The binder covers a largely nonpolar surface on an rRNA adenine N(6)-methyltransferase from Bilateria, where a beta strand runs beside a loop and several helices. The strand offers backbone groups for hydrogen bonding, and its surroundings offer aromatic and aliphatic side chains.

Target sequence: MSVWLIYRTRFHLRSSSSCCCIDLFFRCAVLMFQREFAMRLVARPGDKLYCRLSINTQLLARVDHLMKVGKNNFRPPPKVESSVVRIEPKNPPPPVNFQEWDGLVRIAFVRKNKTLSAAFKSAAVEQLLEKNYRIHCSVHNVEVPADFSISKKIESVLQEADFSEKRARSMDIDDFMVLLHAFNSAGIHFS

The starting design, a 65-residue minibinder, lays its first strand and its helix against this surface.

Starting sequence: RKYDITIFVNIDGNIVEVDATLYIDDDDPNKVSFEIHVKSDADSDVVEKAKEKADDILKFLKFLA

Co-folded model of the target and the binder:
């Protein structure tokens, strides 16, 4: 078992304006997790275990799977196999509004195997995005047509950005950054 | 679901094992919490410093989950 070294780094997550921040007091951590949790942290697009935890962790930190650890290497042995993972928060953090990012990613990963077009066809999602869109329009003095359809607006953004038939399971950080920018540029906000 | 996490913290040459459980509600992904369970023979000051560092890491994981 390797000796763990934890460095302090103050890490703040911010929107475009000052908002709630999480103070992170470590530069680097080497941790042992249950094997499944470790595999989720390091999972890449296309991996079976790729999920919201995977992409959010890798957005904000560098992660490396260092080694597998058999349960018999401990006293008392844990009930499941373990893995050692290195986590290094990015400094500076990426220039992204995390509340917006996570709002998008939550929608996409509810059913990661569906097309994004299908993932956005939820009454709850459409209600949220229309509410936020109308606020955006009010702030920017943009008139919303009487025949406005949030569903058509969402689909137009997805098609114009070439994401309509893509699936979260196969999309990386850069894909979601492009998609978030496309939505925000069209006045659609997730937070 | 729950996930077991083991953190080994080096405090001034003393290695403290910090065991934690991360709870993620399958029905409500916004409900995430964790518990810390320390089993160590180290001095109380060392244990508390180790808990503080582990707590920072666990808050990061909770934020991501």
């Amino acid at each position: 078992m390797s000796v763990w070294l934890i460095y302090r780094t103050r890490f703040h997550l911010r929107s475009s304006s000052s908002c709630c921040c999480i103070d992170l007091f470590f530069r680097c951590a080497v941790l042992m997790f249950q094997r499944e949790f470790a595999m989720r942290l390091v999972a890449r697009p296309g991996d079976k275990l790729y999920c919201r935890l995977s992409i959010n962790t890798q957005l904000l930190a560098r992660v490396d799977h260092l080694m597998k650890v058999g349960k018999n290497n401990f006293r008392p042995p844990p009930k499941v196999e373990s893995s050692v993972v290195r986590i290094e928060p990015k400094n500076p953090p990426p220039p992204v509004n995390f509340q917006e990012w996570d709002g998008l990613v939550r929608i996409a990963f509810v059913r990661k195997n569906k097309t994004l077009s299908a993932a956005f066809k939820s009454a709850a999602v459409e209600q949220l995005l229309e509410k936020n869109y109308r606020i955006h329009c009010s702030v920017h003095n943009v008139e919303v047509p009487a025949d406005f359809s949030i569903s058509k607006k969402i689909e137009s953004v997805l098609q114009e950005a070439d994401f309509s038939e893509k699936r979260a399971r196969s999309m990386d950080i850069d894909d979601f950054m492009v998609l978030l920018h496309a939505f925000n540029s069209a006045g659609i906000h997730f937070s | 679901r729950k996930y077991d996490i083991t953190i080994f913290v080096n405090i001034d040459g003393n290695i403290v094992e910090v065991d934690a459980t991360l709870y993620i509600d399958d029905d409500d992904p916004n409900k995430v919490s964790f518990e810390i369970h320390v089993k160590s023979d180290a001095d109380s000051d060392v244990v508390e410093k180790a808990k503080e560092k582990a707590d920072d890491i666990l808050k990061f994981l909770k934020f991501l989950a």

All structures and binding effects here are computed, not measured. Each variant is compared with the parent, the best design so far, and edits always name binder residues.

## Variant 1

Grafting p.Val9Phe/p.Leu61Glu onto the parent is predicted to loosen its grip. In the parent, binder Val9 rests on target Ile6, and Leu61, in the binder's helix, on target Phe33. The variant has no reliable placement. Burying a carboxylate against an aromatic ring is a plausible cost, though the bulkier Phe9 may contribute.

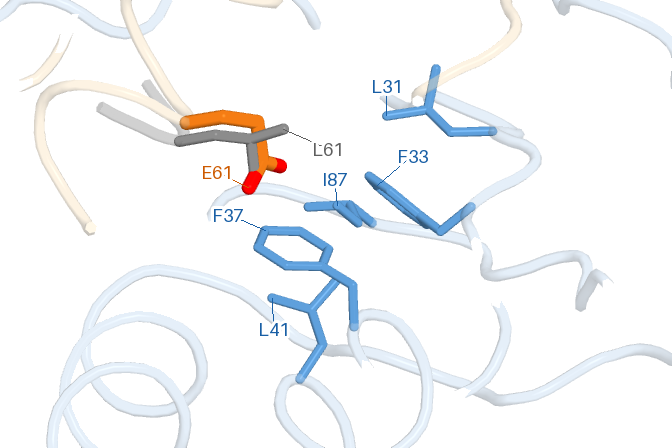
The edit p.Leu61Glu, with the old side chain gray, the new one orange, and target residues including Leu31, Phe33 and Phe37 blue. The close-ups each come from a single predicted structure, whose polar contacts are dashed; some don't hold up in repeat predictions, and the text doesn't count them.

## Variant 2

For p.Tyr3Gln/p.Phe8Ile, the predicted effect on binding is neutral. On the binder's first strand, Gln3 keeps the contact with target Phe37 and adds target Phe33 and Gln34, while Ile8 loses target Trp4. Binder Asp4 also gives up its backbone hydrogen bonds to target Gln34. Gains and losses may cancel, and the parent stays.

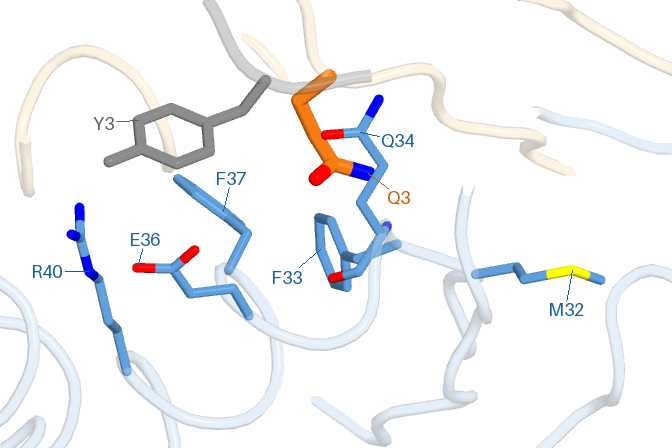
The edit p.Tyr3Gln beside target Phe33, Gln34 and Phe37.

## Variant 3

Within the binding region, p.Arg1Met/p.Leu64Val is predicted to favor binding. Removing binder Arg1 sacrifices a salt bridge to target Glu36 but takes a positive charge away from target Arg40. At the helix end, binder Val64 keeps target Asn56 and Thr57, releases target Leu60 and adds a backbone hydrogen bond to that asparagine as the binder shifts. Either edit could be responsible, and both are carried forward.

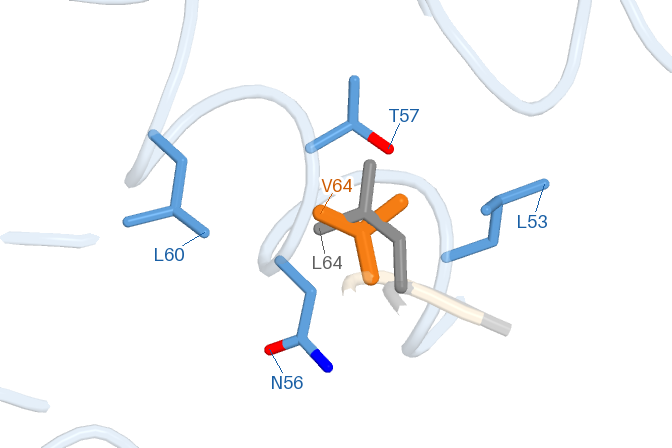
The edit p.Leu64Val among target Asn56, Thr57 and Leu60.

## Variant 4

Prediction places p.Asp4Pro/p.Pro29Asp/p.His37Lys far above the parent. Binder Pro4 lies against target Gln34 without the aspartate's hydrogen bonds. Farther along, binder Ile5 gains target Leu31, and binder Phe8 pairs its backbone with target Val30. Proline may restrain the strand in a shape suited to pairing, but its effect is not isolated. Binder loop position 29 now only grazes target Arg106, and binder position 37 stays off the interface. All three edits enter the parent.

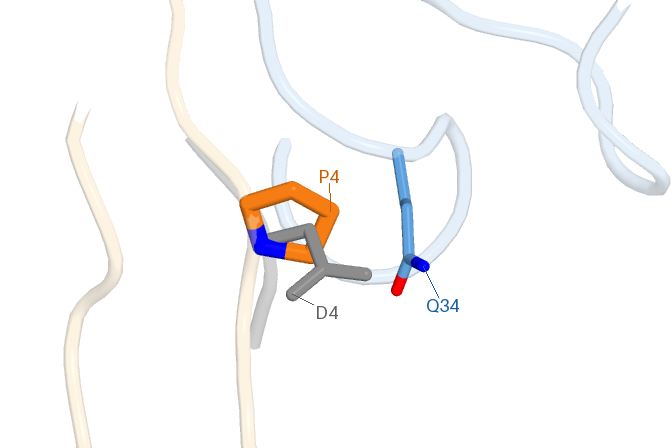
The edit p.Asp4Pro next to target Gln34.

## Variant 5

When p.Asn30Ala/p.Phe60Asn/p.Leu61Ala is modeled, the complex is strongly destabilized, and no dependable arrangement emerges. The parent's Phe60 nestles among target Phe26, Thr57, Leu60, Ala61 and Ile87, and its Leu61 covers target Phe33. Smaller or polar replacements probably hollow out this nonpolar core. Binder Asn30 has only a glancing contact with target Arg106 to lose.

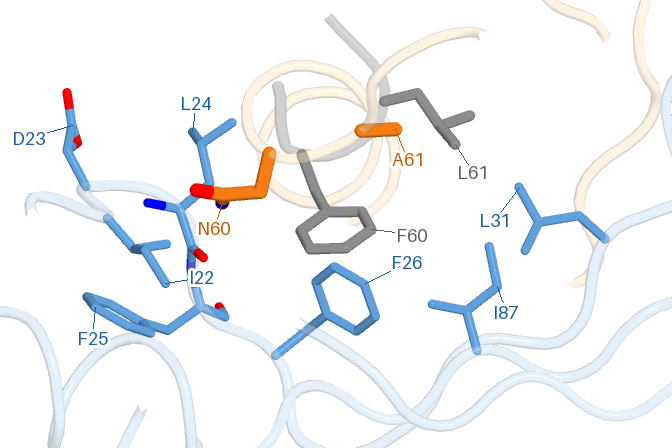
The edits p.Phe60Asn/p.Leu61Ala, laid onto the parent's pose, near target Phe26, Leu31 and Ile87.

## Variant 6

Adding p.Phe34Tyr/p.Asp56Ser/p.Lys62Ala leaves the predicted grip about unchanged. Binder Ser56 settles against target Phe25, which the aspartate only brushes. Binder positions 34 and 62 make no lasting contact before or after, which may explain the tolerance. The parent is retained.

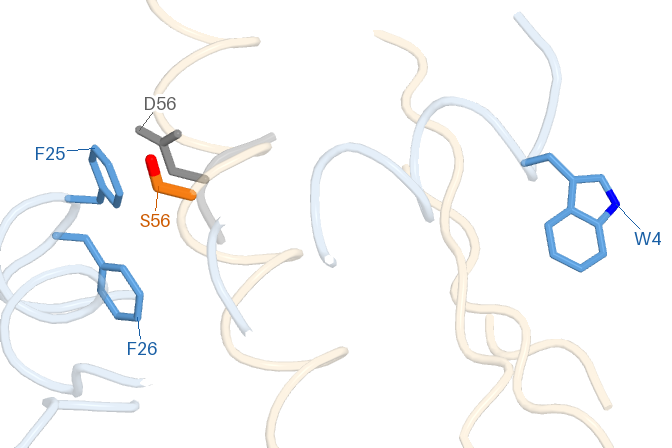
The edit p.Asp56Ser near target Trp4, Phe25 and Phe26.

## Variant 7

For p.Tyr3Phe/p.Leu22Gly, the computed verdict on binding is strongly unfavorable. Binder Phe3 still meets target Phe37 but lacks the hydroxyl that bonds to target Arg40. Gly22, in the binder's second strand, loses a faint contact with target Phe37 and may weaken the binder's own sheet. The binder moves, and its pairing with target Val30 breaks.

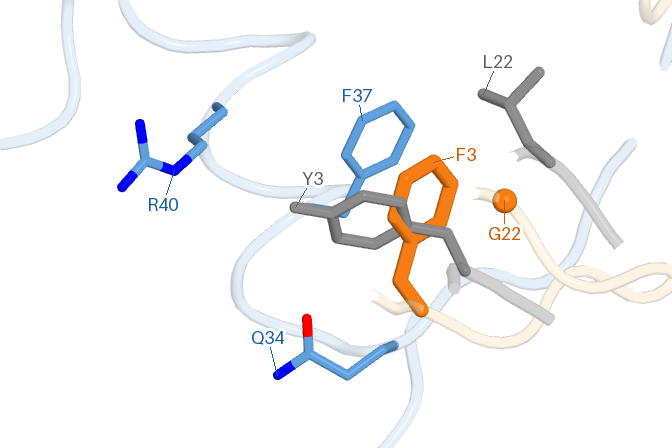
The edits p.Tyr3Phe/p.Leu22Gly with target Gln34, Phe37 and Arg40.

## Variant 8

At the binder's C terminus, p.Val64Ile/p.Ala65Lys is expected to disfavor binding greatly. Binder Ile64 trades packing against target Asn56 for target Leu60. Binder Lys65 keeps the backbone hydrogen bond to target Arg52 but brings a like charge close to it. Repulsion, crowding or both could account for the result.

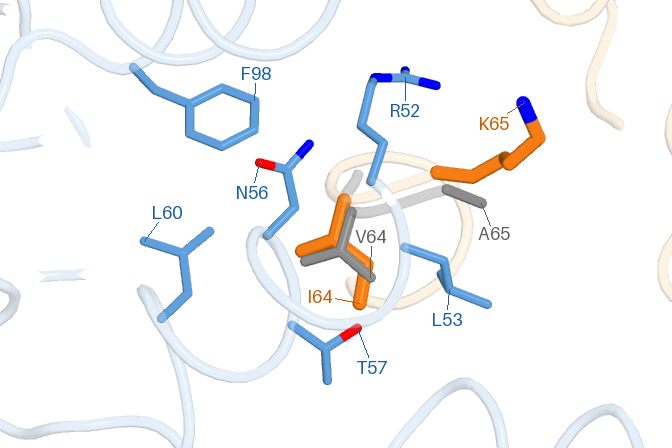
The edits p.Val64Ile/p.Ala65Lys beside target Arg52, Asn56 and Leu60.

## Variant 9

Computation ranks p.Ile5Asp/p.Asn30Glu/p.Ile57Leu far below the parent. Binder Ile5 sits on target Leu31 and Phe33, whereas aspartate hardly reaches the latter. The binder shifts, and its Thr6 unpairs from target Met32. A charge on this oily patch is the likeliest cause, although binder Leu57 also loses target Ala29, and binder Glu30 leaves target Arg106.

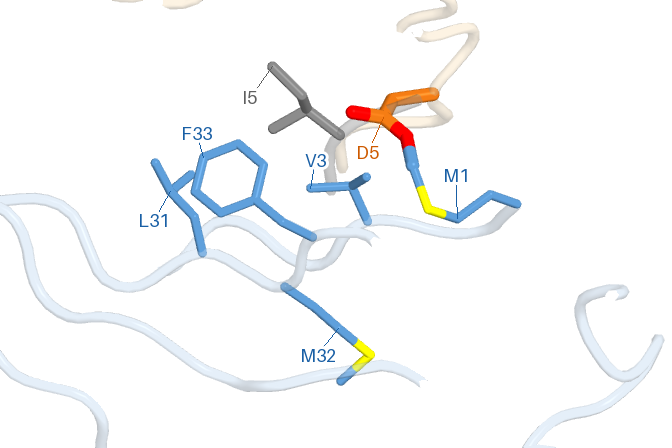
The edit p.Ile5Asp near target Leu31, Met32 and Phe33.

## Variant 10

With p.Phe8Leu/p.Phe63Met/p.Ala65Pro, the modeled complex is much less stable. The parent's Phe8 spans target Val30, Leu31 and Met32, but leucine holds none of them. Binder Met63 retains target Leu60 and Phe98 and adds target Phe25, while binder Pro65 adds target Leu53. The loss along the strand may outweigh these additions.

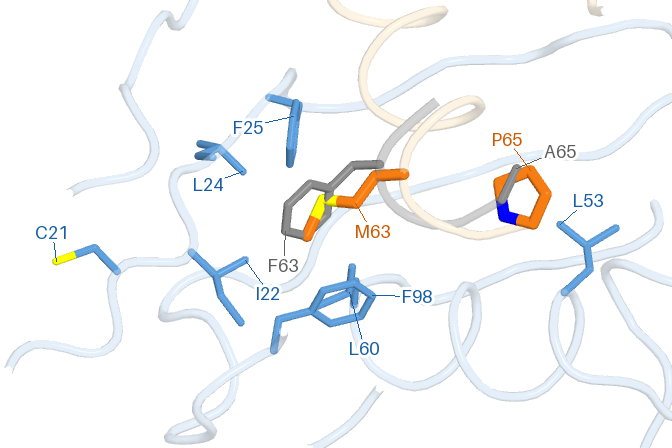
The edits p.Phe63Met/p.Ala65Pro with target Phe25, Leu53, Leu60 and Phe98.

## Variant 11

Grafting p.Tyr3Lys/p.Pro4Ser/p.Val64Lys onto the parent sharply weakens its predicted grip. With no trustworthy placement, only the old contacts offer clues. Binder Lys3 would face target Arg40, serine would relax the strand beside target Gln34, and binder Lys64 would put a long, charged chain where valine fits against target Asn56 and Thr57.

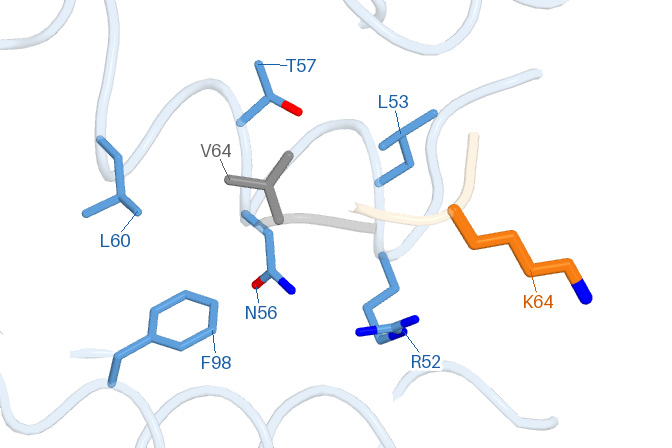
The edit p.Val64Lys, laid onto the parent's pose, near target Arg52, Asn56 and Thr57.

## Variant 12

Evaluation of p.Ile5Val/p.Lys59Glu predicts a neutral effect on binding. Binder Val5 preserves the contacts with target Leu31 and Phe33, suggesting that a smaller branched hydrocarbon suffices. Binder position 59, previously free, now touches target Arg10, which also forms salt bridges with binder Asp55 and Asp56. These bring no evident net gain, and the parent stays.

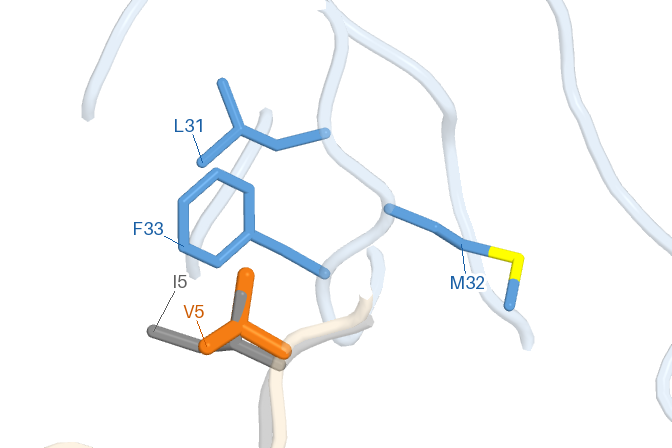
The edit p.Ile5Val beside target Leu31, Met32 and Phe33.

## Variant 13

Within the binder's helix, p.Ile57Glu/p.Lys59Leu/p.Leu61Phe is predicted to disfavor binding strongly. Binder Ile57 contacts target Phe26, Ala29 and Leu31, but glutamate abandons them for a salt bridge with target Arg8. Binder Phe61 spreads from target Phe33 onto its neighbors, and binder Leu59 merely skims target Phe25. The binder shifts and unpairs from target Met32, perhaps displaced by the new charge or the larger ring.

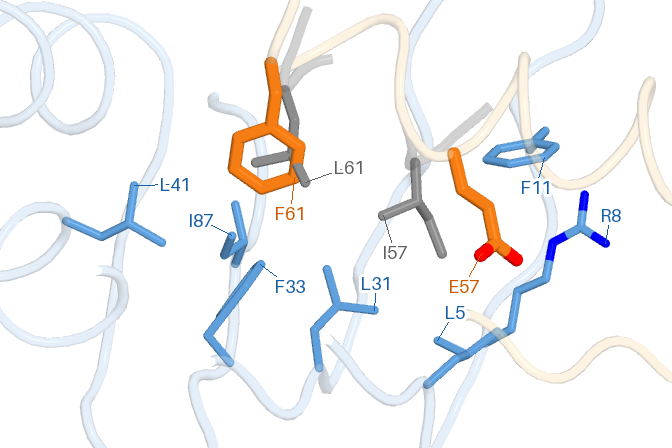
The edits p.Ile57Glu/p.Leu61Phe among target Arg8, Leu31, Phe33 and Ile87.

## Variant 14

Prediction puts p.Tyr3Lys/p.Asn30Glu/p.Val64Tyr far beneath the parent, with no convincing bound arrangement. Lysine again replaces the tyrosine that engages target Phe37 and Arg40, and binder Tyr64 may be too large for the space by target Asn56 and Thr57. Binder position 30 is marginal to the interface, though its part cannot be separated.

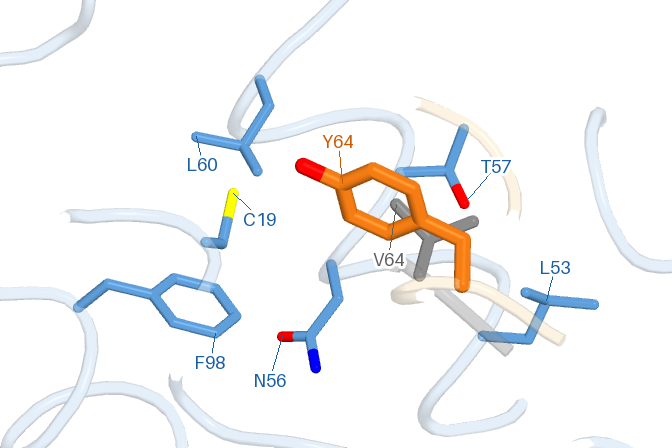
The edit p.Val64Tyr near target Asn56, Thr57 and Leu60.

## Variant 15

When p.Asp29Tyr/p.Asp56Leu is modeled, the complex is greatly destabilized. Binder Tyr29 loses a faint contact with target Arg106, and binder Leu56, like the aspartate, only brushes the loop around target Phe25. Binder Phe8 slips off target Leu31. These small changes do not explain so large an effect.

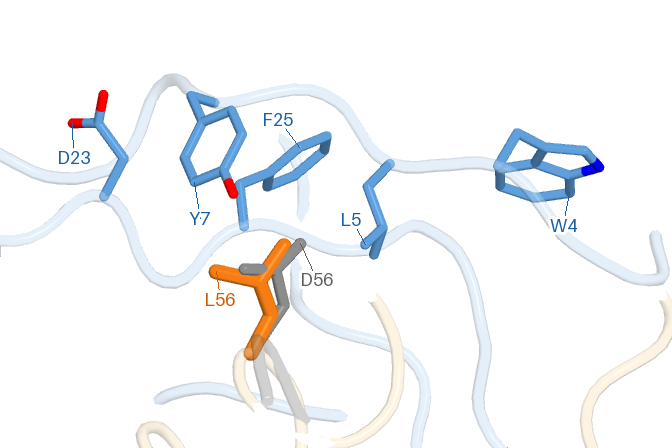
The edit p.Asp56Leu with target Trp4, Asp23 and Phe25.

## Variant 16

Introducing p.Ile5Ser/p.Asp29Val is expected to loosen the parent's grip severely. Binder Ser5 gives up the packing against target Leu31 and Phe33, and the displaced strand unpairs from target Met32. This echoes aspartate at the same position and suggests a need for a nonpolar side chain. Binder Val29, which loses touch with target Arg106, may also contribute.

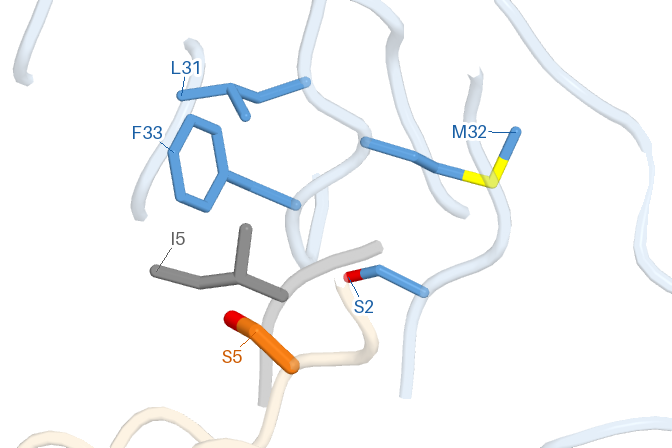
The edit p.Ile5Ser near target Ser2, Leu31, Met32 and Phe33.

## The resulting design

The best design is variant 4, which carries p.Arg1Met/p.Asp4Pro/p.Pro29Asp/p.His37Lys/p.Leu64Val and is predicted to bind far better than the start.

Final sequence: MKYPITIFVNIDGNIVEVDATLYIDDDDDNKVSFEIKVKSDADSDVVEKAKEKADDILKFLKFVA

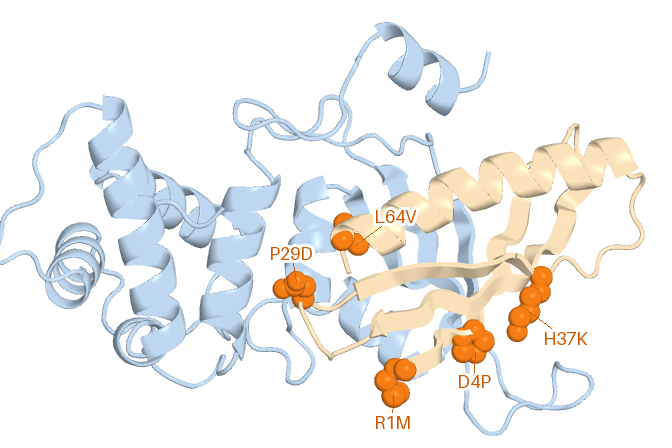
The final complex, with the target pale blue, the binder pale orange, and side chains that differ from the start as orange spheres.

The predictions favor a binder strand whose Thr6 and Phe8 pair with the backbone of target Met32 and Val30. Along that strand, they favor isoleucine or valine at position 5, proline at 4, and Tyr3 reaching target Phe37 and Arg40, although the starting design tolerates Gln3 together with Ile8.

On the binder's helix, they favor nonpolar Ile57, Phe60, Leu61 and Phe63 over target Phe26, Leu31, Phe33, Leu60 and Phe98, followed by the binder's compact Val64 and Ala65. Binder Asp29 seems worth keeping, for reasons the contacts leave unclear.

Because the edits come in groups, the cautions are inferences. The predictions argue against polar side chains at binder positions 5, 57, 60 and 61, bulk at 64, glycine at 22, and positive charge beside target Arg40 or Arg52.